# A nanobody against a heparinase II/III-like C-terminal domain

The binder covers a patch of β-strands and adjoining loops on a heparinase II/III-like C-terminal domain-containing protein from Caulobacteraceae. The surface mixes nonpolar side chains with arginines and runs out to a proline-rich tail. All structures and outcomes here are computed, and none comes from an assay.

Target: MAIRFHLAPNVRATIARDQRSVLIQGPTTPAWWLRNDAAEVAIEHSVHYEDGLPRQTSQVVLRARAPAGAGARIRWKLAQVPPQA

Starting nanobody: QVQLVESGGGLVQAGGSLRLSCAASGFTLDDYMTYWYRQAPGKEREWVAAINEGMGYIRYADSVKGRFTISRDNAKNTVYLQMNSLKPEDTAVYYCNVESVRGGLNAPSYWGQGTQVTVSA

A model of the two together, with the target as the first chain:
């Protein structure tokens, strides 16, 4: 099982040192943590179509270790950076 | 024991400078996002600046851009806030907050006790 987060072209994703948490940064503040309990986290190539034209971008991919449909699940949340005061 | 201690606050005239420190003990700052917040009397706490160089993240609130600089000294396990061109509206208690870049769905977070900054006209 995989969950895919397609990013707009001007958005950058950085995986933290734990190979788990992902910082998502757009051109404006705030940024976002993608917190998760996935078995594997990767940043893969993607394409965004705007007015029928392709633009290169990225996607964050969260993968479960267990086979699909056999009790596998992935939890995730978005947390604002900086945290709201 | 986990602790954050802010220091370097005080009384300064408008146009002056102060350097705040946020020293961590019981953990290392390199795995944390570090934030400075401030709270003036009768106002809500507001974010001022953030740093984690390893994640490529250094940001400032619009009200302090160009006047304040956040930096980190890993050897001293300390984050600094250099405050220049201070204005009376910068008067507040300044708080250091850290948030782990690690941790699954929940990330540990710690707050310091705050340090008072007073800017006289």
């Amino acid at each position: 099982m995989a969950i895919r987060f397609h990013l707009a072209p001007n958005v950058r994703a950085t995986i933290a040192r734990d190979q788990r948490s992902v910082l998502i940064q757009g051109p404006t503040t705030p940024a976002w943590w993608l917190r998760n309990d996935a078995a594997e986290v990767a940043i893969e190539h993607s394409v965004h179509y705007e007015d029928g034209l392709p633009r290169q971008t990225s996607q964050v991919v969260l993968r479960a270790r267990a086979p699909a449909g056999a009790g596998a699940r992935i939890r995730w949340k978005l947390a604002q950076v900086p945290p709201q005061a | 024991q986990v602790q954050l201690v802010e220091s370097g606050g005080g009384l300064v005239q408008a146009g002056g400078s102060l350097r705040l420190s946020c020293a961590a003990s019981g953990f290392t700052l390199d795995d944390y996002m570090t934030y400075w917040y401030r709270q003036a009397p009768g106002k809500e706490r507001e974010w001022v600046a953030a740093i984690n160089e390893g994640m490529g993240y250094i940001r400032y609130a619009d009200s302090v851009k160009g006047r304040f600089t956040i930096s980190r000294d890993n050897a001293k396990n300390t984050v600094y806030l250099q405050m220049n061109s201070l204005k009376p509206e910068d008067t507040a208690v300044y708080y250091c907050n850290v948030e782990s870049v690690r941790g699954g769905l929940n990330a540990p977070s710690y707050w310091g006790q705050g340090t008072q900054v007073t800017v006289s006209a």

Numbering is sequential along each chain and follows no antibody scheme. The nanobody's CDR1 and CDR2 cover target L23 and W33, CDR1 and the framework meet the tail at V81 to A85, and CDR3 runs past target D18, S21 and R35 to K77. Each step changes the binder and is compared with the incumbent, the best design so far.

## Step 1: M33->V, V101->I

Predicted binding is much weaker. In CDR1, M33 lies against target L23 and W33, whereas the shorter valine only grazes W33. In CDR3, isoleucine keeps valine's nonpolar contacts and adds target R17, but loses the backbone hydrogen bonds to target S21 and R35. Binder M55 also loses its bond to target Q25. Either change could be responsible.

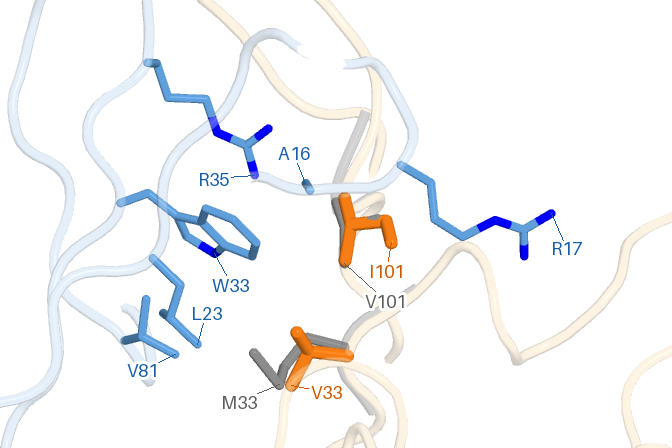
V101->I and M33->V near target A16, L23, W33 and R35, with old side chains gray, new ones orange and target residues blue. Here and below, any dashes link polar atoms that lie close in one sampled model; some don't hold up in repeat predictions, and the text doesn't count them.

## Step 2: G103->K, L105->Y

The calculation strongly disfavors this pair and cannot place the binder reliably. In the incumbent's CDR3, the G103 backbone bonds to target D18 and S21, while L105 nestles against target N36, R75 and W76. Larger side chains may crowd either site.

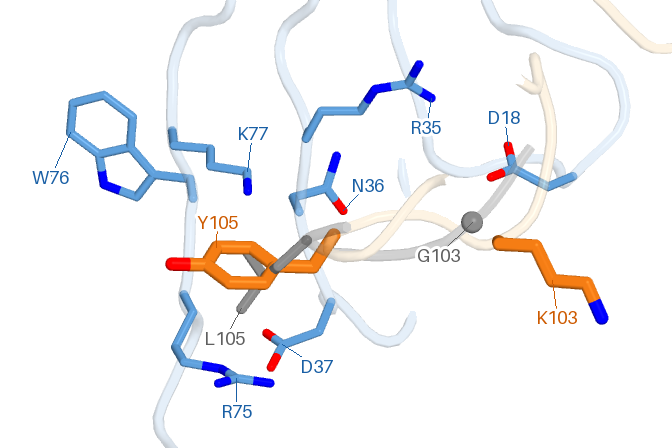
L105->Y and G103->K beside target D18, N36, R75 and W76.

## Step 3: Y35->K, R59->M, G104->R

The modelled interaction gets much weaker, and the pose is uncertain. Lysine replaces a CDR1 ring resting on target V81, P82 and P83, a poor surface for a charge. Methionine cannot reproduce R59's hydrogen bond to target Q25, and the new arginine is introduced near target R35.

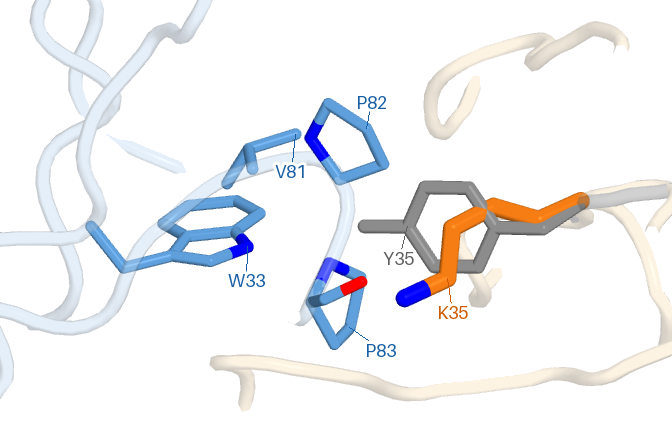
Y35->K laid onto the incumbent's pose, with target V81, P82 and P83.

## Step 4: Y35->F, G56->K, V101->L

Predicted binding is weaker. Phenylalanine preserves tyrosine's contacts with the target's tail. K56 in CDR2 gains a backbone bond to target R12 but brings like charges together. L101 keeps target W33 while losing A16 and the backbone bonds to S21 and R35, and binder G103 lets go of target D18. Valine may seat this loop better than its larger relatives.

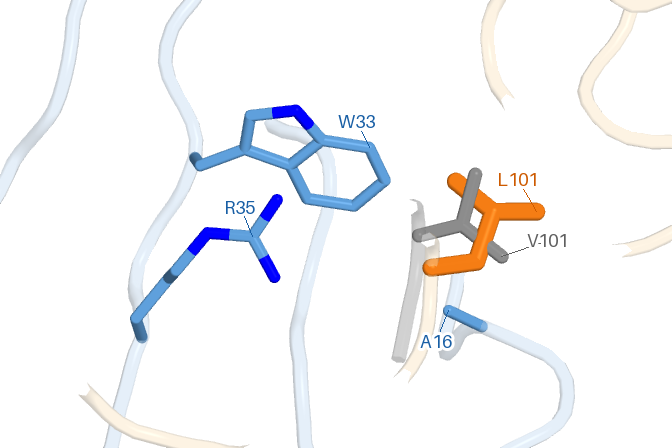
V101->L with target A16, W33 and R35.

## Step 5: E99->Y, L105->A

These changes are heavily disfavored by the calculation, which finds no dependable pose. E99 in CDR3 hydrogen-bonds to target W33 and forms a salt bridge with R35, a pairing neutral tyrosine cannot supply. Alanine removes most of the side chain that meets target R75 and W76.

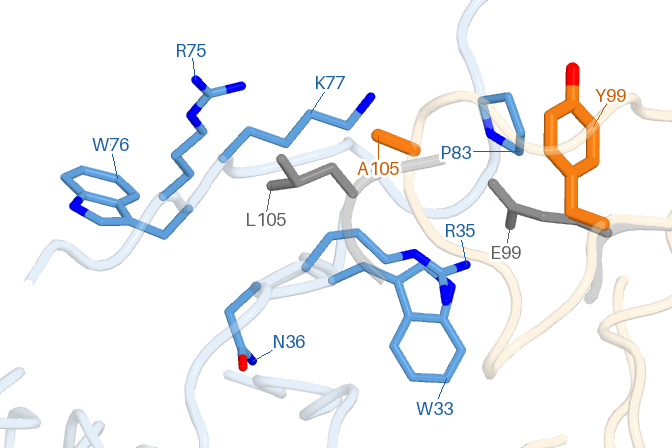
L105->A and E99->Y laid onto the incumbent's pose, with target W33, R35, R75 and W76.

## Step 6: Y35->I, S100->L

Predicted binding is far weaker, with no trustworthy placement. Isoleucine is nonpolar but lacks the flat face that tyrosine offers the target's prolines. S100 bonds to target R35 through its backbone, so leucine could interfere through bulk or loop shape.

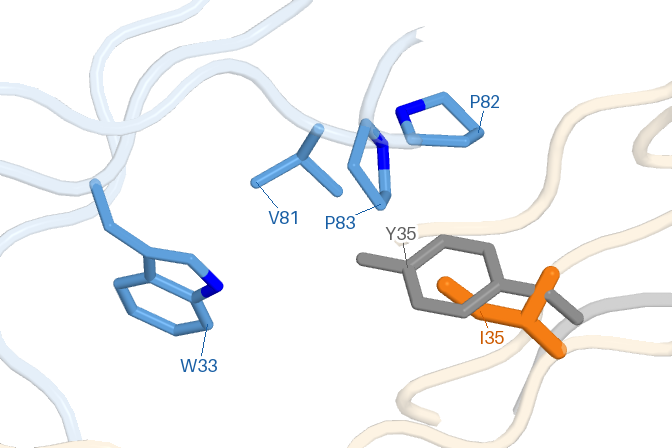
Y35->I beside target V81, P82 and P83.

## Step 7: E53->I, M55->F, R102->G

The modelled interaction gets stronger, and this design becomes the incumbent. Neither residue at CDR2 position 53 touches the target consistently. F55 keeps methionine's contacts with target T14, A16, L23 and W33 and its backbone bond to Q25, now with a rigid ring. Glycine gives up most of R102's contact with target D18 but removes a positive charge beside target R17.

Binder L105 gains packing against target R35 and K77, while Y57 loses target Q25 and V101 loses target A16. Charge relief and the new ring are both plausible contributors.

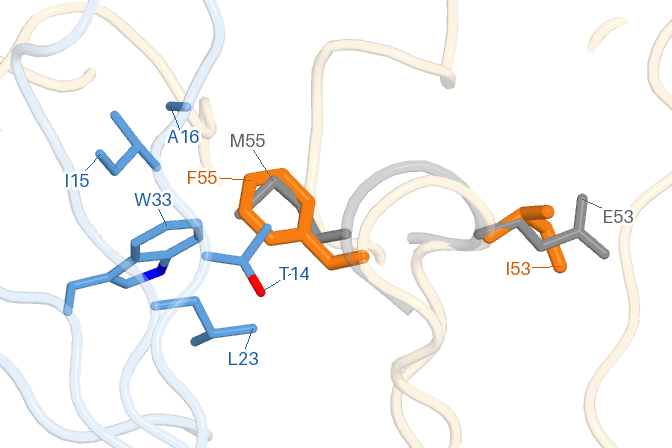
M55->F and E53->I, shown with target T14, A16, L23 and W33.

## Step 8: E99->D, G102->S

Predicted binding becomes much weaker. Aspartate keeps the charge but loses the bonds to target W33 and R35, merely brushing P83. Serine adds contact with target D18, while binder M33 comes away from target W33. The shorter acid probably cannot reach glutamate's partners.

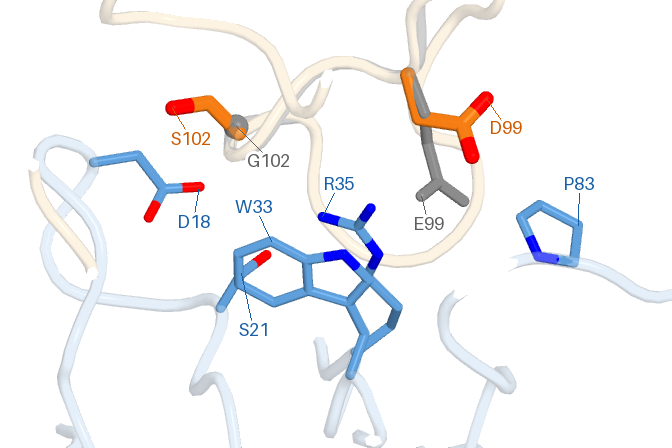
G102->S and E99->D with target D18, W33, R35 and P83.

## Step 9: Y35->L, G102->A

The calculation disfavors this variant by a wide margin. Leucine retains only P82 of tyrosine's partners in the target's tail. Framework Y37 loses target P83 and A85, and binder M33 loses target W33. Alanine meets target D18 and binder V101 regains target A16, but these gains apparently cannot offset a looser grip on the tail.

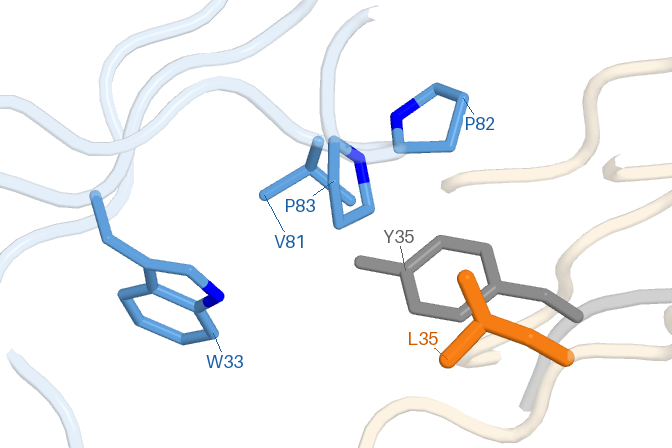
Y35->L with target W33, V81, P82 and P83.

## Step 10: G102->D, G104->E

The modelled interaction gets weaker. D102 bonds to the backbone of target R17 and D18, but puts its charge beside D18's. E104 contacts target R20 and makes a main-chain bond with N36, where glycine touched only lightly. Other CDR3 bonds form, yet binder V101 loses target S21 and L105 loses target R35 and D37. Repulsion and loop rearrangement may outweigh the new bonds.

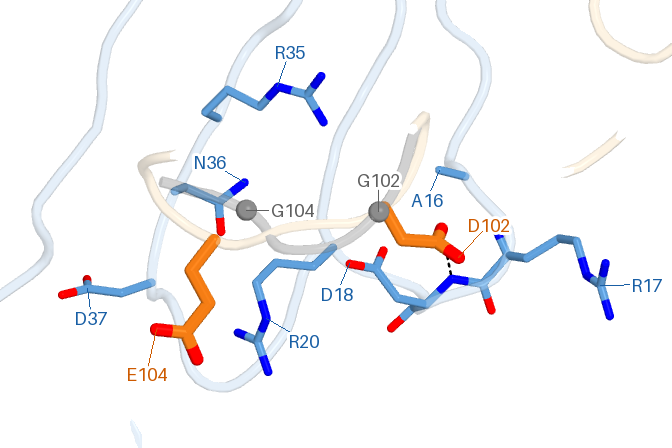
G102->D and G104->E among target R17, D18, R20 and N36.

## Step 11: F55->Y, Y57->Q, G102->D

Here predicted binding is weaker. Y55 keeps phenylalanine's packing but loses the backbone bond to target Q25. Replacing the CDR2 ring at 57 with glutamine retains target L23 and gives up A31 and V81. D102 again combines a hydrogen bond with like charge at target D18. Binder M33, Y35 and Y37 each lose contact too, suggesting a broader loosening.

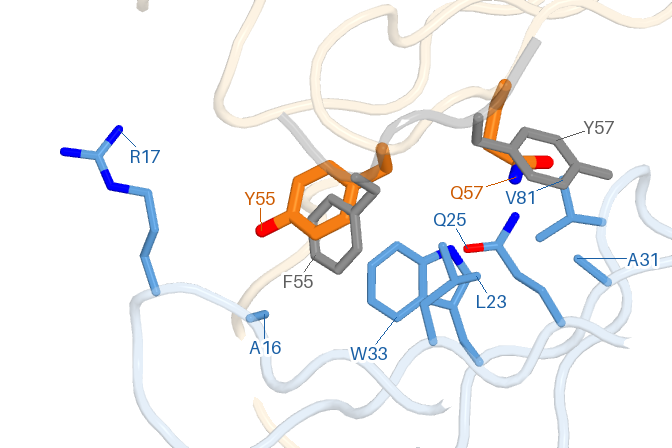
F55->Y and Y57->Q with target L23, Q25, A31, W33 and V81.

## Step 12: Y35->R, S100->R, G103->E

This combination is strongly disfavored, and the calculation leaves the pose unresolved. One arginine replaces the ring against the target's tail, and the other enters beside target R35. Glutamate replaces a glycine bonded to target D18. Each could be an electrostatic mismatch.

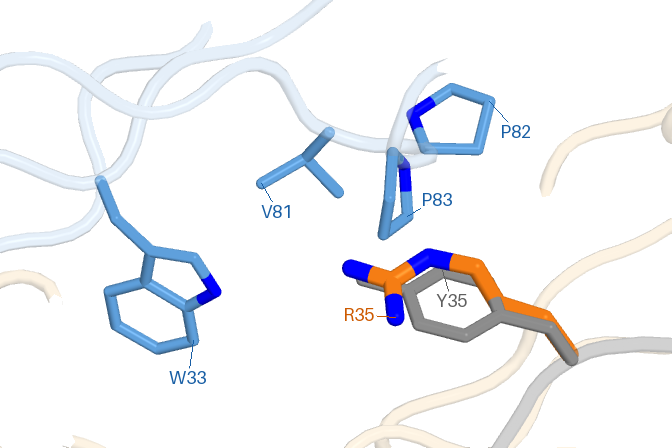
Y35->R laid onto the incumbent's pose, beside target V81, P82 and P83.

## Step 13: G56->L, G104->R

The modelled interaction weakens. L56 finds no lasting partner, where glycine skimmed target Q25. R104 bonds to the backbone of target N36 and D37 but sits near the positive R20. Although neighboring CDR3 residues gain hydrogen bonds, L105 loses packing against target R35, D37 and K77. As with glutamate at 104, a side chain here may unsettle the leucine.

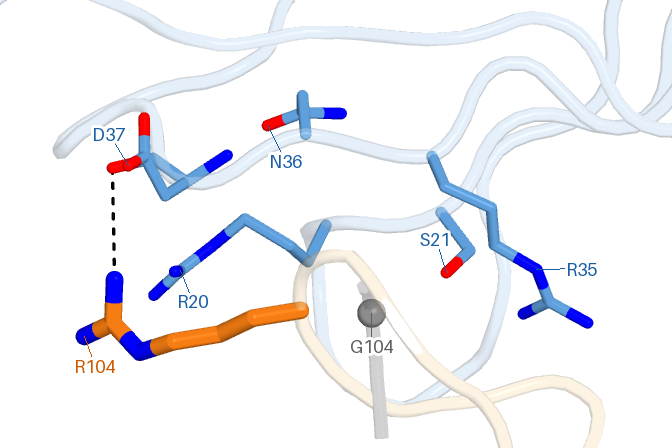
G104->R with target R20, R35, N36 and D37.

## Step 14: V101->T, G104->Q

Predicted binding is much weaker, and no convincing pose emerges. Threonine has valine's shape but puts a hydroxyl where a nonpolar group met target W33. Glutamine adds bulk where glycine passes close to target R20, S21 and N36. Their effects cannot be separated.

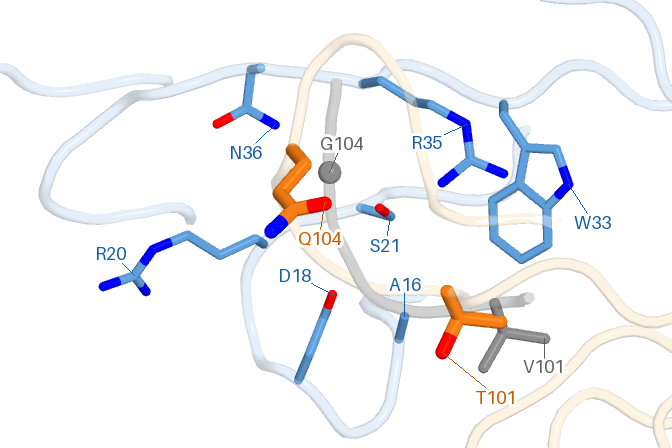
V101->T and G104->Q near target R20, S21, W33 and N36.

## Step 15: D30->S, G102->N

Predicted binding is stronger, making this the new incumbent. D30 in CDR1 began with a salt bridge to target R17, but by now has no stable contact, and serine makes none either. N102 rests against target D18 and bonds to its backbone, as aspartate did, without the like charge. Binder F55 gains a backbone bond to target R12. The neutral amide is the likelier contributor, though it is not tested alone.

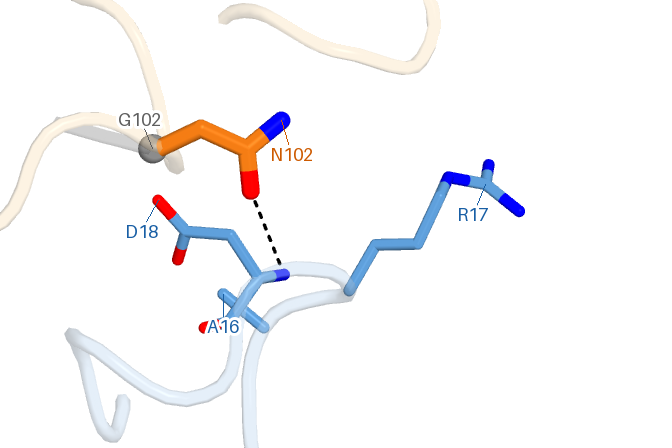
G102->N beside target A16, R17 and D18.

## Step 16: E99->P, A107->S

The modelled interaction gets far weaker, with no credible placement. Proline removes the carboxylate that engages target W33 and R35, and constrains the CDR3 backbone. A107 only brushes target R35, so serine seems the lesser disturbance.

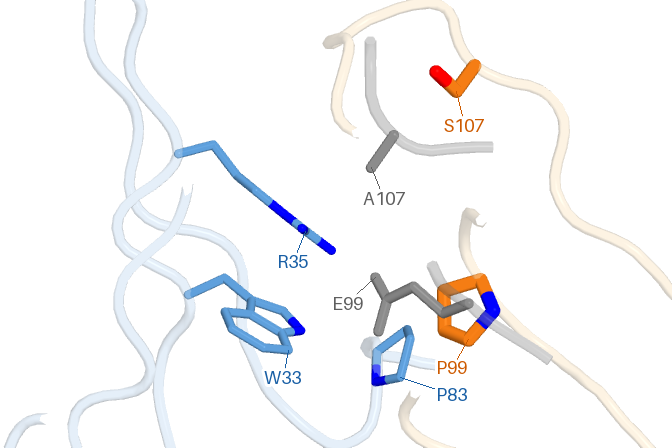
E99->P and A107->S laid onto the incumbent's pose, with target W33, R35 and P83.

## Step 17: Y57->Q, G103->R

The calculation strongly disfavors the pair and settles on no clear pose. Glutamine removes a ring that covers target L23, A31 and V81, along with a hydroxyl suited to its bond with the V81 backbone. Arginine might complement target D18, but the close backbone approach of G103 may leave it no room.

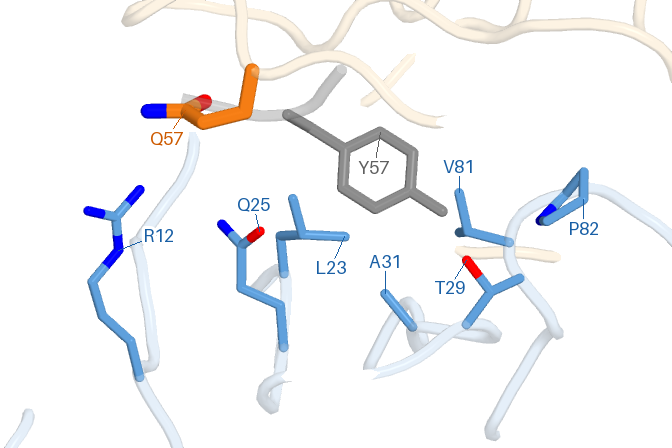
Y57->Q laid onto the incumbent's pose, with target L23, A31 and V81.

## Step 18: D31->E, G103->S, L105->V

Predicted binding is far weaker, and the binder's position is uncertain. Glutamate lengthens the CDR1 acid paired with target R17, serine adds a small side chain by target D18, and valine shortens the leucine spanning target R35 to D37 and R75 to K77. Even these modest changes may upset a close fit.

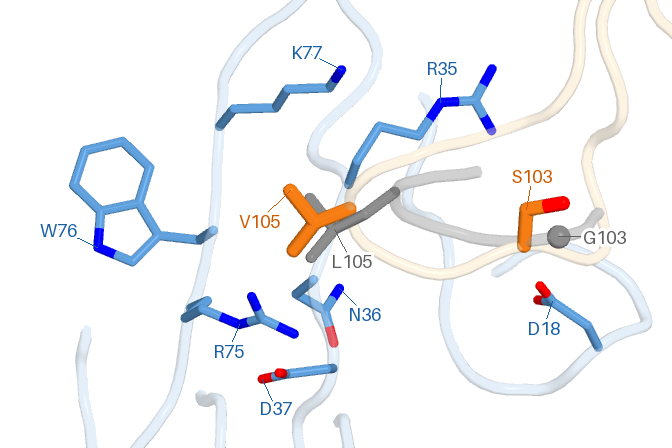
L105->V and G103->S with target D18, R35, R75, W76 and K77.

## What this target wants

The best design comes from step 15 and carries D30->S, E53->I, M55->F and R102->N. Its predicted binding is much stronger than the starting nanobody's, and its interface is modelled with confidence.

Final nanobody: QVQLVESGGGLVQAGGSLRLSCAASGFTLSDYMTYWYRQAPGKEREWVAAINIGFGYIRYADSVKGRFTISRDNAKNTVYLQMNSLKPEDTAVYYCNVESVNGGLNAPSYWGQGTQVTVSA

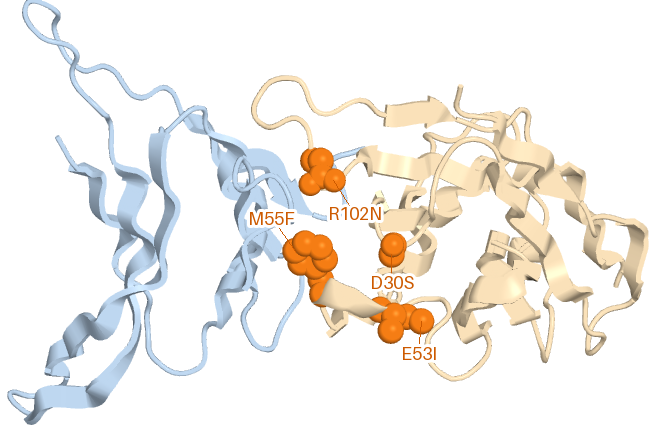
The final complex, with the target pale blue, the binder pale orange and side chains that differ from the start as orange spheres.

Because changes always come in groups, preferences at single positions are inferences. The predictions favor nonpolar cover over target L23 and W33 from binder M33, F55 and V101, and aromatic rings at binder 35 and 57 against the tail, supported by framework Y37 and W47. They favor acids of the right reach: binder D31 for target R17, and E99 for target W33 and R35.

In the rest of CDR3, they favor a neutral amide at 102, glycines at 103 and 104, and leucine at 105, with backbone bonds running from binder S100, V101 and G103 to target R35, S21 and D18. They argue against shortening M33 or E99, losing the tail-facing rings, putting either charge at 102, and adding hydrogen bonds at the expense of L105's packing.